The surface this nanobody covers on its target, mRNA interferase YoeB from the Parcubacteria group, is made of an N-terminal strand and the helices beside it, with hydrophobic side chains set among charged ones. Every structure and binding effect described here is computed, and none is measured.

Target sequence: MRIFFTSRFERSFKGLVSQLQQLARMKIDLFRESPFHPTLHTHKLSNSELWAFSVDNKNRVIFRFQKDGEALLINIGDHSIYRKIA

Starting nanobody: QVQLVESGGGSVQAGGSLRLSCAASGKTSSIYTMGWFRQAPGKEREGVAALDTGDGSTYYADSVKGRFTVSLDNAKNTVYLQMNSLKPEDTALYYCAASPYRPANYLSDIFYQYWGQGTQVTVSA

In silico complex, binder last:
Amino acid sequence: MRIFFTSRFERSFKGLVSQLQQLARMKIDLFRESPFHPTLHTHKLSNSELWAFSVDNKNRVIFRFQKDGEALLINIGDHSIYRKIA
Amino acid sequence: QVQLVESGGGSVQAGGSLRLSCAASGKTSSIYTMGWFRQAPGKEREGVAALDTGDGSTYYADSVKGRFTVSLDNAKNTVYLQMNSLKPEDTALYYCAASPYRPANYLSDIFYQYWGQGTQVTVSA
């Protein structure tokens, strides 16, 4: 799967503490290889074309699928990022 | 794994030209983006030029636009940086880098996973 980043995703990633950045890199690489791997808990968000997968218990990546097996990563962080999906 | 080896650095006078090479080996089919970065002593590393291997798009820092050209030779798995009209402020250690991702900012280093050892470029007045 090909992974695209938004500017918002990159800014949010830069704001994470380094330990969380390292974990997020591992999860993003796993997502690239196996987007529905059980440890990611990948799921569609209600009433939306958006999806999420887990970085840890508190932190998620918000993304959408695009054409040709591509995914666009939109935001990363705790549950407050759901309020920023507009 | 991907390995990157830079070459072509050296010393030139201002106004001169150099061509840097970056040979990629290993699992090169996983590379989606190639970039050139530089770091001068006492400064942060900065993006110089990048190439998207999927669609051939190129990206340049404002400080090098019109002077530097990035290109790819697929047959040799080699990325080049042609540097023309060199200035003393171009003096730096130049790194080749590669990413399996398509970034929003191709000149930001945060998602480049593979890095070369660097090649020195020195431009004297």
């Amino acid at each position: 799967m090909r992974i695209f980043f938004t500017s918002r995703f990159e800014r949010s990633f830069k704001g994470l503490v380094s330990q969380l950045q390292q974990l997020a890199r591992m999860k993003i690489d796993l997502f690239r290889e196996s987007p529905f791997h059980p440890t990611l808990h990948t799921h569609k968000l209600s009433n939306s074309e958006l999806w999420a997968f887990s970085v840890d218990n508190k932190n998620r990546v918000i993304f959408r699928f695009q054409k040709d097996g591509e995914a666009l990563l939109i935001n990363i962080g705790d549950h407050s990022i759901y309020r920023k999906i507009a | 794994q991907v390995q990157l080896v830079e070459s072509g650095g050296g010393s030139v006078q201002a106004g001169g030209s150099l061509r840097l090479s970056c040979a990629a080996s290993g699992k090169t089919s996983s590379i989606y983006t190639m970039g050139w970065f530089r770091q001068a002593p006492g400064k942060e590393r900065e993006g110089v030029a990048a190439l998207d291997t999927g669609d051939g798009s190129t990206y340049y820092a404002d400080s090098v636009k019109g002077r530097f050209t990035v290109s790819l030779d697929n047959a040799k798995n080699t990325v080049y940086l042609q540097m023309n009209s060199l200035k003393p402020e171009d003096t730096a250690l130049y790194y080749c880098a590669a990413s399996p991702y398509r970034p929003a900012n191709y000149l930001s280093d945060i998602f480049y996973q593979y890095w070369g050892q660097g090649t020195q470029v020195t431009v004297s007045a």

Numbering is sequential along each chain, not by an antibody scheme. The binder's CDR3 loop makes most of the starting contacts. Each mutant is built on the best design so far, the incumbent, and compared with it.

Q: Is predicted binding preserved, improved or reduced by Pro103Glu, in the binder's CDR3?

A: Greatly reduced. The proline only grazes target Phe5 and Glu10. Glutamate forms a salt bridge with target Arg32, but the binder shifts. Despite some new contacts, its Tyr101 loses target Ile3 and Phe5, and its Tyr32 loses target Arg2. The ion pair seems poor compensation, and the proline's rigidity may have been holding the loop in shape.

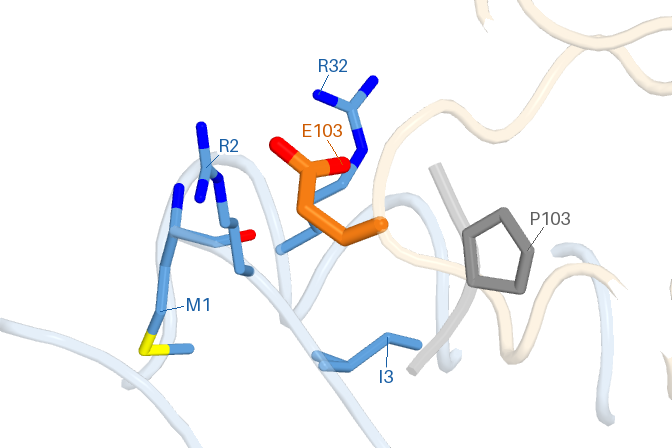
Pro103Glu near target Arg2, Ile3 and Arg32, with the old binder laid onto the new pose, the old side chain gray, the new one orange and target residues blue. These views use one predicted model apiece and draw its polar contacts as dashes; the description keeps to bonds found in a majority of the models.

Q: Is the CDR3 mutant Ala104Arg predicted to bind more strongly than the incumbent, or more weakly?

A: Far more weakly. The alanine rests against target Thr6 while its backbone hydrogen-bonds to target Glu10. Arginine could in principle pair with that glutamate, but the mutant has no reliable modelled placement. The site may be too tight for a long side chain.

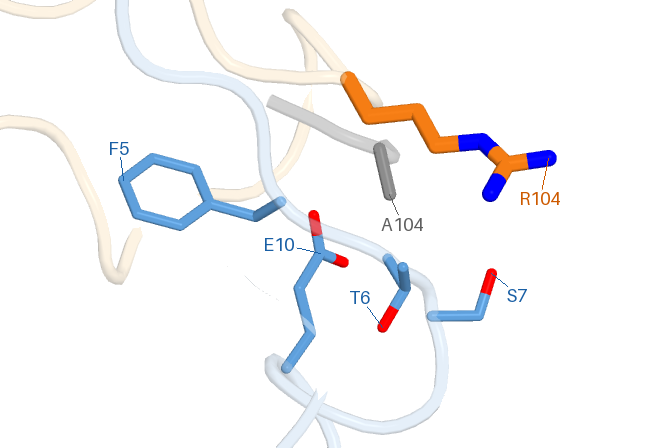
Ala104Arg with target Phe5, Thr6, Ser7 and Glu10.

Q: Is Tyr101Ser, also in CDR3, worth pursuing for binding?

A: No, it is predicted to bind much worse. The tyrosine lies against target Ile3, Phe5, Ile28 and Arg32, bridging strand and helix. Serine is too short to cover this largely hydrophobic patch, which may be why no dependable complex emerges.

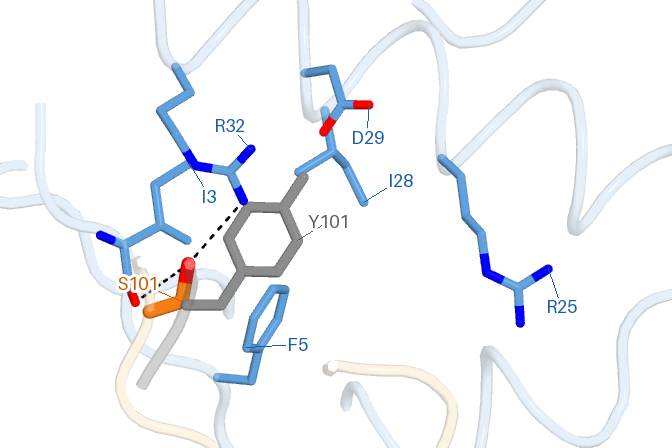
Tyr101Ser with target Ile3, Phe5, Ile28, Asp29 and Arg32.

Q: Does Gly54Arg, in CDR2, preserve, improve or reduce computed binding?

A: It improves it. Neither glycine nor arginine makes a lasting target contact in this comparison, though binder Tyr32 newly reaches target Phe4. The effect may be indirect, and the contacts do not settle its cause. Gly54Arg is carried forward in the new incumbent.

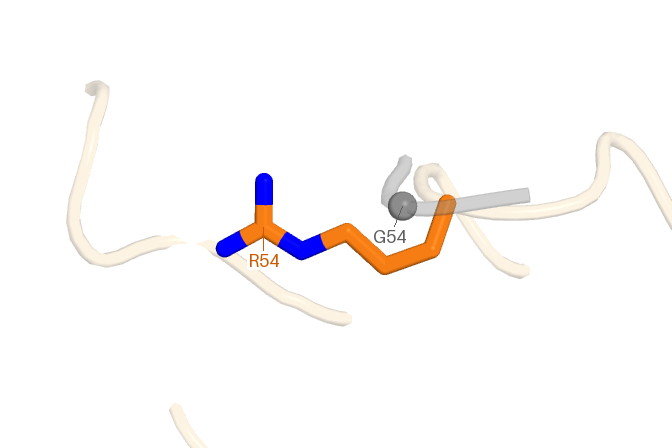
Gly54Arg, with no target residue close enough to draw.

Q: Which better describes the CDR3 mutant Phe111Tyr: a stronger predicted binder than the incumbent, or a weaker one?

A: A much weaker one. The phenylalanine nestles among target Phe5, Phe9 and Phe13, and with tyrosine the binder's position becomes uncertain. A hydroxyl needs both room and a hydrogen-bond partner, and this aromatic cluster probably offers neither.

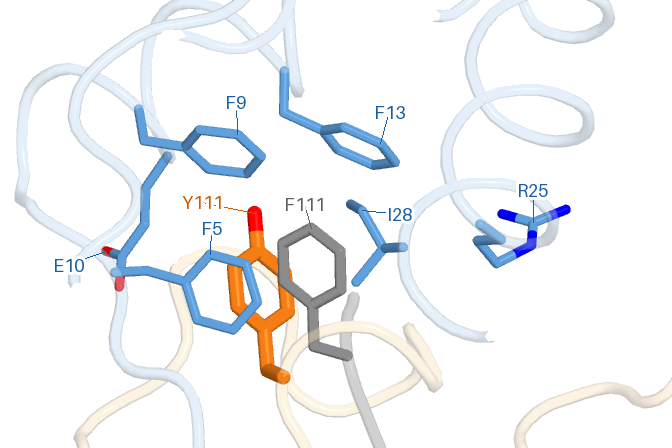
Phe111Tyr with target Phe5, Phe9, Glu10 and Phe13.

Q: Does Ala104Val merit pursuing for binding?

A: No, its predicted binding is far worse. In the incumbent, the alanine fits against target Thr6 and Ser7 and keeps its backbone bond to target Glu10. Valine, like arginine, yields no trustworthy complex, suggesting that even a modest branch crowds this spot.

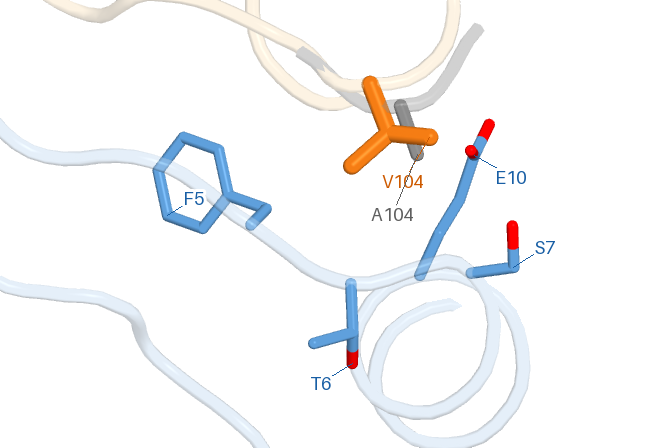
Ala104Val with target Phe5, Thr6, Ser7 and Glu10.

Q: Following Ala104Pro, is modelled binding preserved, improved or reduced?

A: Sharply reduced, with no well-defined placement. Proline lacks the backbone NH that alanine presumably donates to target Glu10, and its ring adds bulk beside target Thr6 and Ser7. Taken together, the substitutions here suggest a need for a small side chain that lets the backbone approach closely.

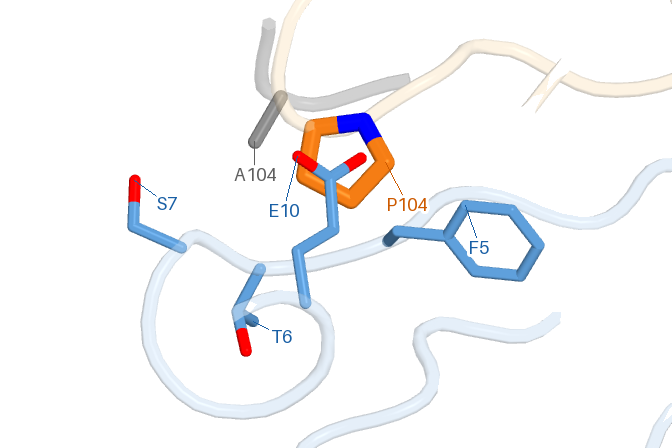
Ala104Pro laid onto the earlier design's pose, with target Thr6, Ser7 and Glu10.

Q: Should Tyr101Phe be a stronger binder than the incumbent, or a weaker one?

A: A far weaker one, by prediction. Phenylalanine keeps the ring that meets target Ile3, Phe5, Ile28 and Arg32, yet the complex cannot be modelled with confidence. Serine and phenylalanine together suggest that both ring and hydroxyl matter, although this incumbent's contacts do not show why the hydroxyl should.

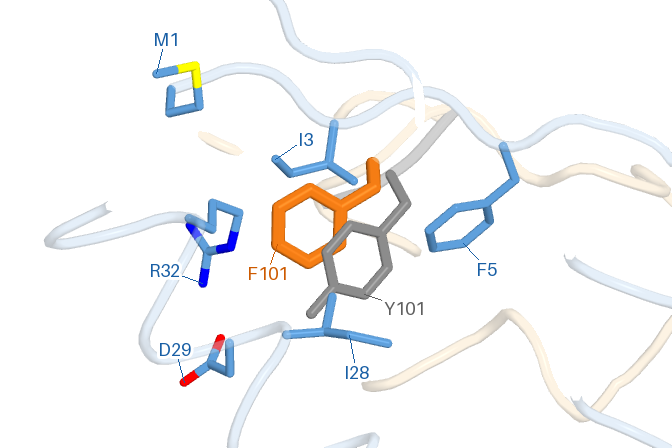
Tyr101Phe laid onto the earlier design's pose, with target Ile3, Phe5, Asp29 and Arg32.

Q: Is the CDR3 change Arg102Ser worth pursuing for binding?

A: Yes, it is predicted to bind better. Both residues touch target Phe4 and make backbone-to-backbone hydrogen bonds with target Ile3 and Phe5, much as neighboring strands do in a sheet. Serine adds a hydrogen bond to target Arg2, which also gains a salt bridge from binder Asp52. Removing a positive charge probably makes it easier for Arg2 to settle here. Binder Tyr32 lets go of target Phe4, and binder Ile110 of target Glu10, but the balance is favorable. The incumbent now carries Gly54Arg and Arg102Ser.

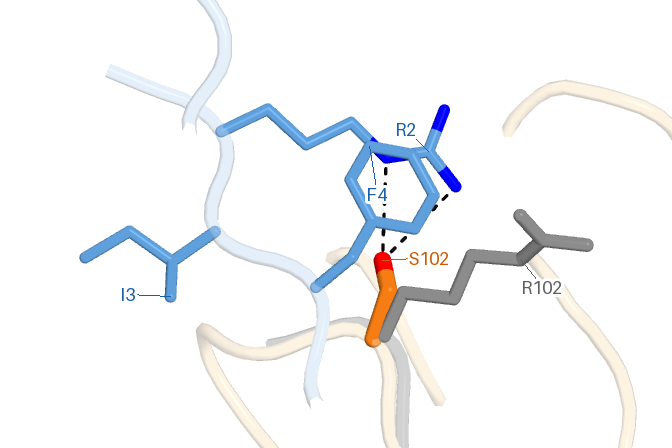
Arg102Ser with target Arg2, Ile3 and Phe4.

Q: Is predicted binding preserved, improved or reduced after Ile110Asp, in CDR3?

A: Reduced. The isoleucine leans on target Lys14, and its backbone hydrogen-bonds to target Arg25. Aspartate keeps that bond, touches target Phe13 and forms salt bridges with both Lys14 and Arg25. The contacts look richer and so do not explain the loss. Possibly the ion pairs fail to repay the cost of stripping water from a carboxylate beside the aromatic cluster.

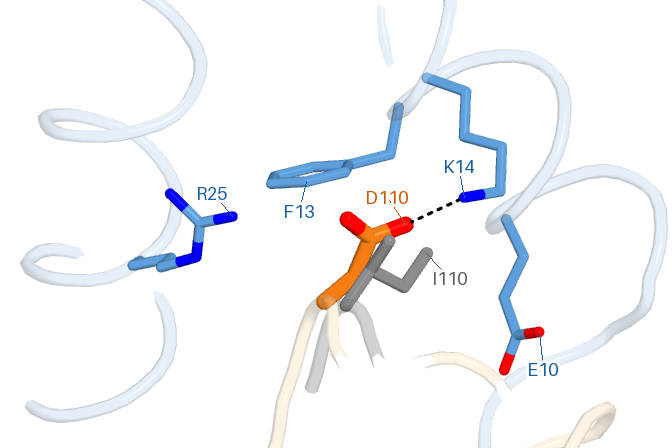
Ile110Asp with target Phe13, Lys14 and Arg25.

Q: With Ser102 now in the binder, is Tyr101Phe predicted to be stronger than the incumbent, or weaker?

A: Weaker, though by less than before. Phenylalanine retains the contacts with target Ile3, Phe5, Ile28 and Arg32. In this incumbent, however, the tyrosine also hydrogen-bonds to target Asp29, and losing that bond is the likely cost.

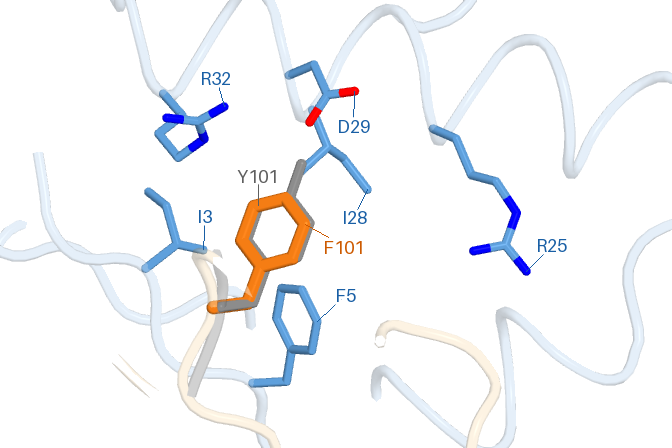
Tyr101Phe with target Ile3, Phe5, Ile28, Asp29 and Arg32.

Q: Is the Ser102Ala mutant one to pursue for binding?

A: No, it is expected to bind much worse. Alanine keeps the backbone pairing with target Ile3 and Phe5 and the contact with target Phe4, and binder Phe111 gains a contact with target Glu10. But the hydrogen bond to target Arg2 disappears, along with the salt bridge from binder Asp52. Serine's advantage therefore seems to go beyond being small or uncharged: its hydroxyl may hold Arg2 where the aspartate can reach it.

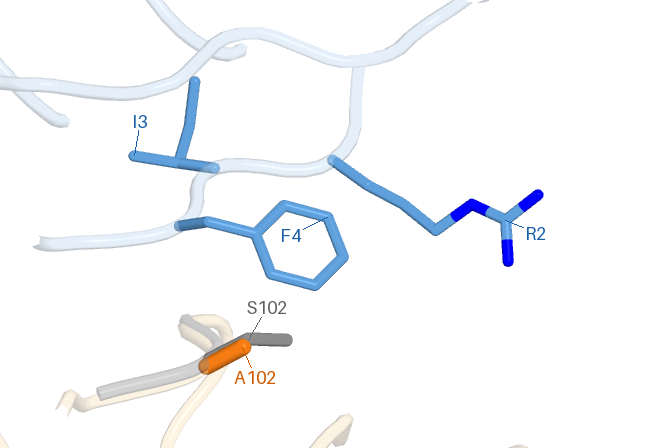
Ser102Ala with target Arg2, Ile3 and Phe4.

Q: Does Tyr32Asp, in CDR1, leave computed binding preserved, improved or reduced?

A: Reduced. The tyrosine lies against target Arg2. Aspartate replaces this with a salt bridge, and binder Phe111 picks up target Glu10. Since Arg2 already has an acidic partner in binder Asp52, a broad ring to rest on may be worth more than another charge.

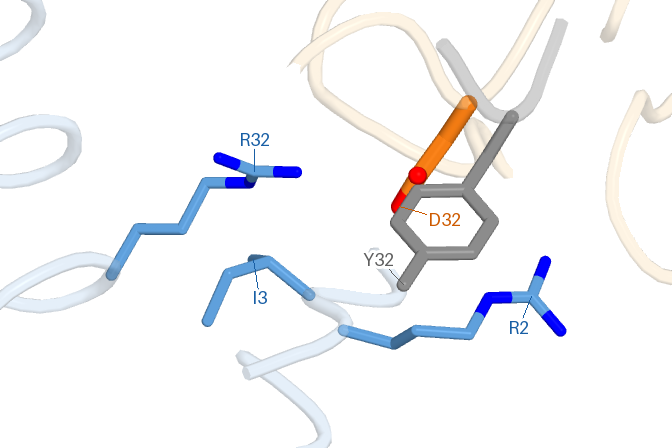
Tyr32Asp with target Arg2, Ile3 and Arg32.

Q: Is the CDR2 mutant Asp52Glu a stronger predicted binder than the incumbent, or a weaker one?

A: Neither; the two come out about equal. Both acids form a salt bridge with target Arg2, whose flexible side chain can presumably accommodate the extra length. The incumbent keeps Asp52.

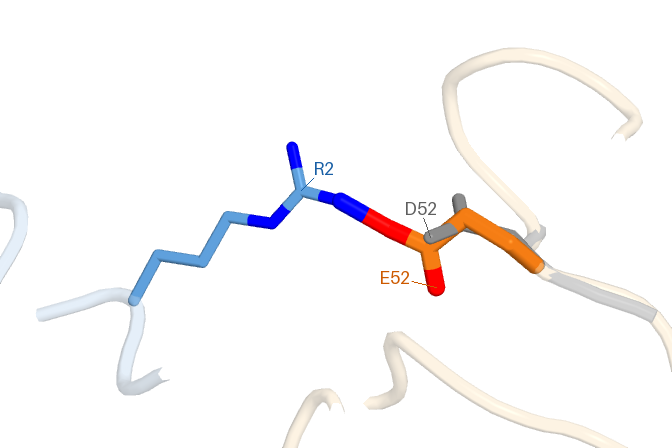
Asp52Glu with target Arg2.

Q: Is Tyr106Phe, in CDR3, worth pursuing?

A: Not for binding, which is predicted to be essentially unchanged. Neither ring engages the target consistently, so this hydroxyl, unlike that of binder Tyr101, has no target bond to lose. Tyr106 stays.

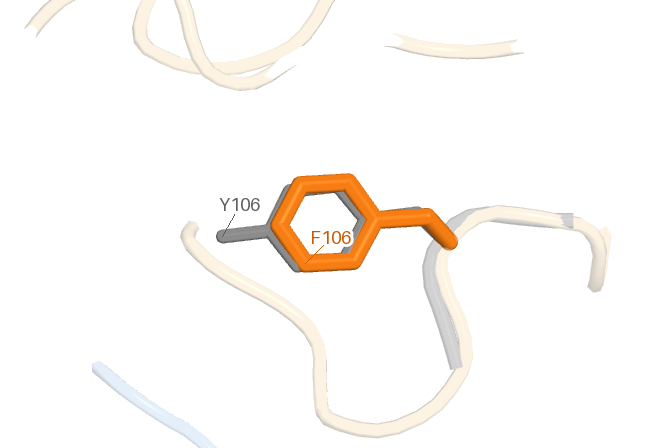
Tyr106Phe, with no target residue near enough to show.

Q: Is modelled binding preserved, improved or reduced by Ser30Ala, in CDR1?

A: Preserved. The serine only brushes target Arg32, and alanine has no persistent contact. So marginal a touch apparently contributes little, and the change is not adopted.

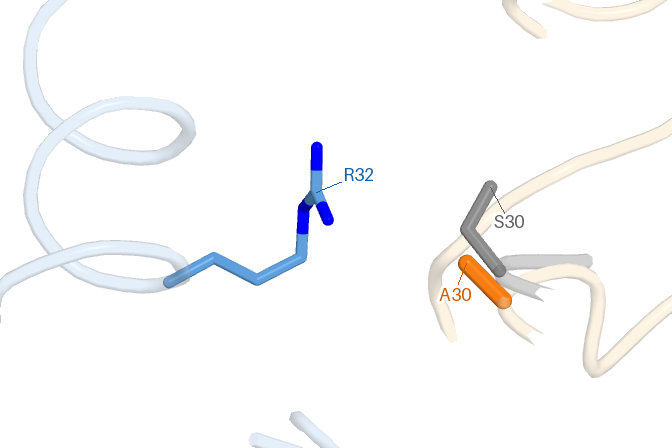
Ser30Ala with target Arg32.

Q: Which better describes Pro103Ser: a stronger predicted binder than the incumbent, or a weaker one?

A: A far weaker one, with no reliable placement on the target. The proline's faint contacts with target Phe5 and Glu10 can hardly account for this. Since glutamate also fares badly here, the likelier explanation is that proline shapes the backbone between binder residues 102 and 104, both of which hydrogen-bond to the target.

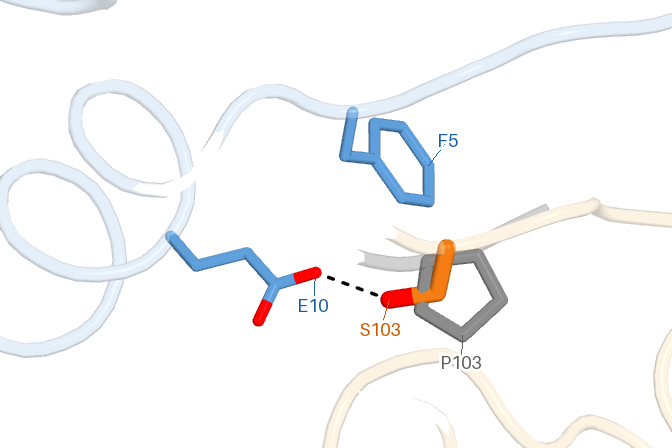
Pro103Ser with target Phe5 and Glu10.

The best design overall carries Gly54Arg and Arg102Ser. It is predicted to bind far better than the starting nanobody, and its interface is modelled with confidence. In that model, binder Arg54 does reach target Arg2, and binder Gln113 hydrogen-bonds to target Asp29.

Final nanobody: QVQLVESGGGSVQAGGSLRLSCAASGKTSSIYTMGWFRQAPGKEREGVAALDTRDGSTYYADSVKGRFTVSLDNAKNTVYLQMNSLKPEDTALYYCAASPYSPANYLSDIFYQYWGQGTQVTVSA

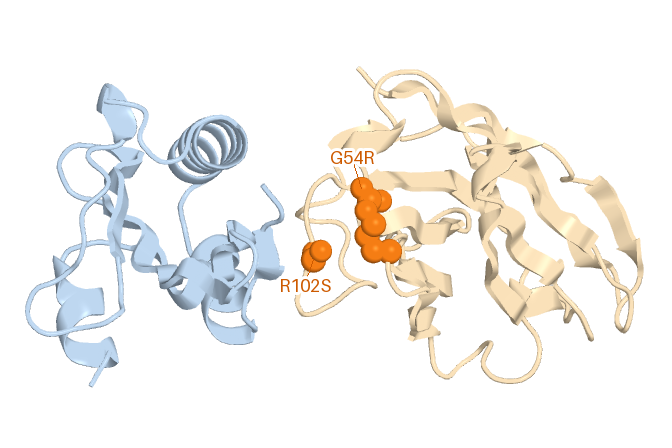
The whole final complex, with the target pale blue, the binder pale orange and the side chains that differ from the start as orange spheres.

For this target, the predictions favor a CDR3 that pairs its backbone with the strand at target Ile3 and Phe5 and supplies well-matched aromatic rings. Binder position 101 does best as tyrosine, covering the hydrophobic patch and reaching target Asp29, and position 111 as phenylalanine, within the target's own phenylalanine cluster. Between them, the loop favors proline at 103, probably for shape, and alanine at 104 for a close approach to target Glu10. Target Arg2 is best served by binder serine at 102, either acid at 52 and tyrosine at 32. Arginine at binder position 54 helps for less certain reasons, isoleucine is preferred to aspartate at 110, and positions 30 and 106 tolerate the conservative changes tried.

The predictions argue against adding bulk at binder position 104, replacing the proline at 103, removing the hydroxyl at 101 or 102, or adding one at 111. They also discourage trading a ring or hydrophobic side chain for an acid simply because a positive target residue is nearby: at binder positions 32, 103 and 110, the salt bridge forms and predicted binding still falls.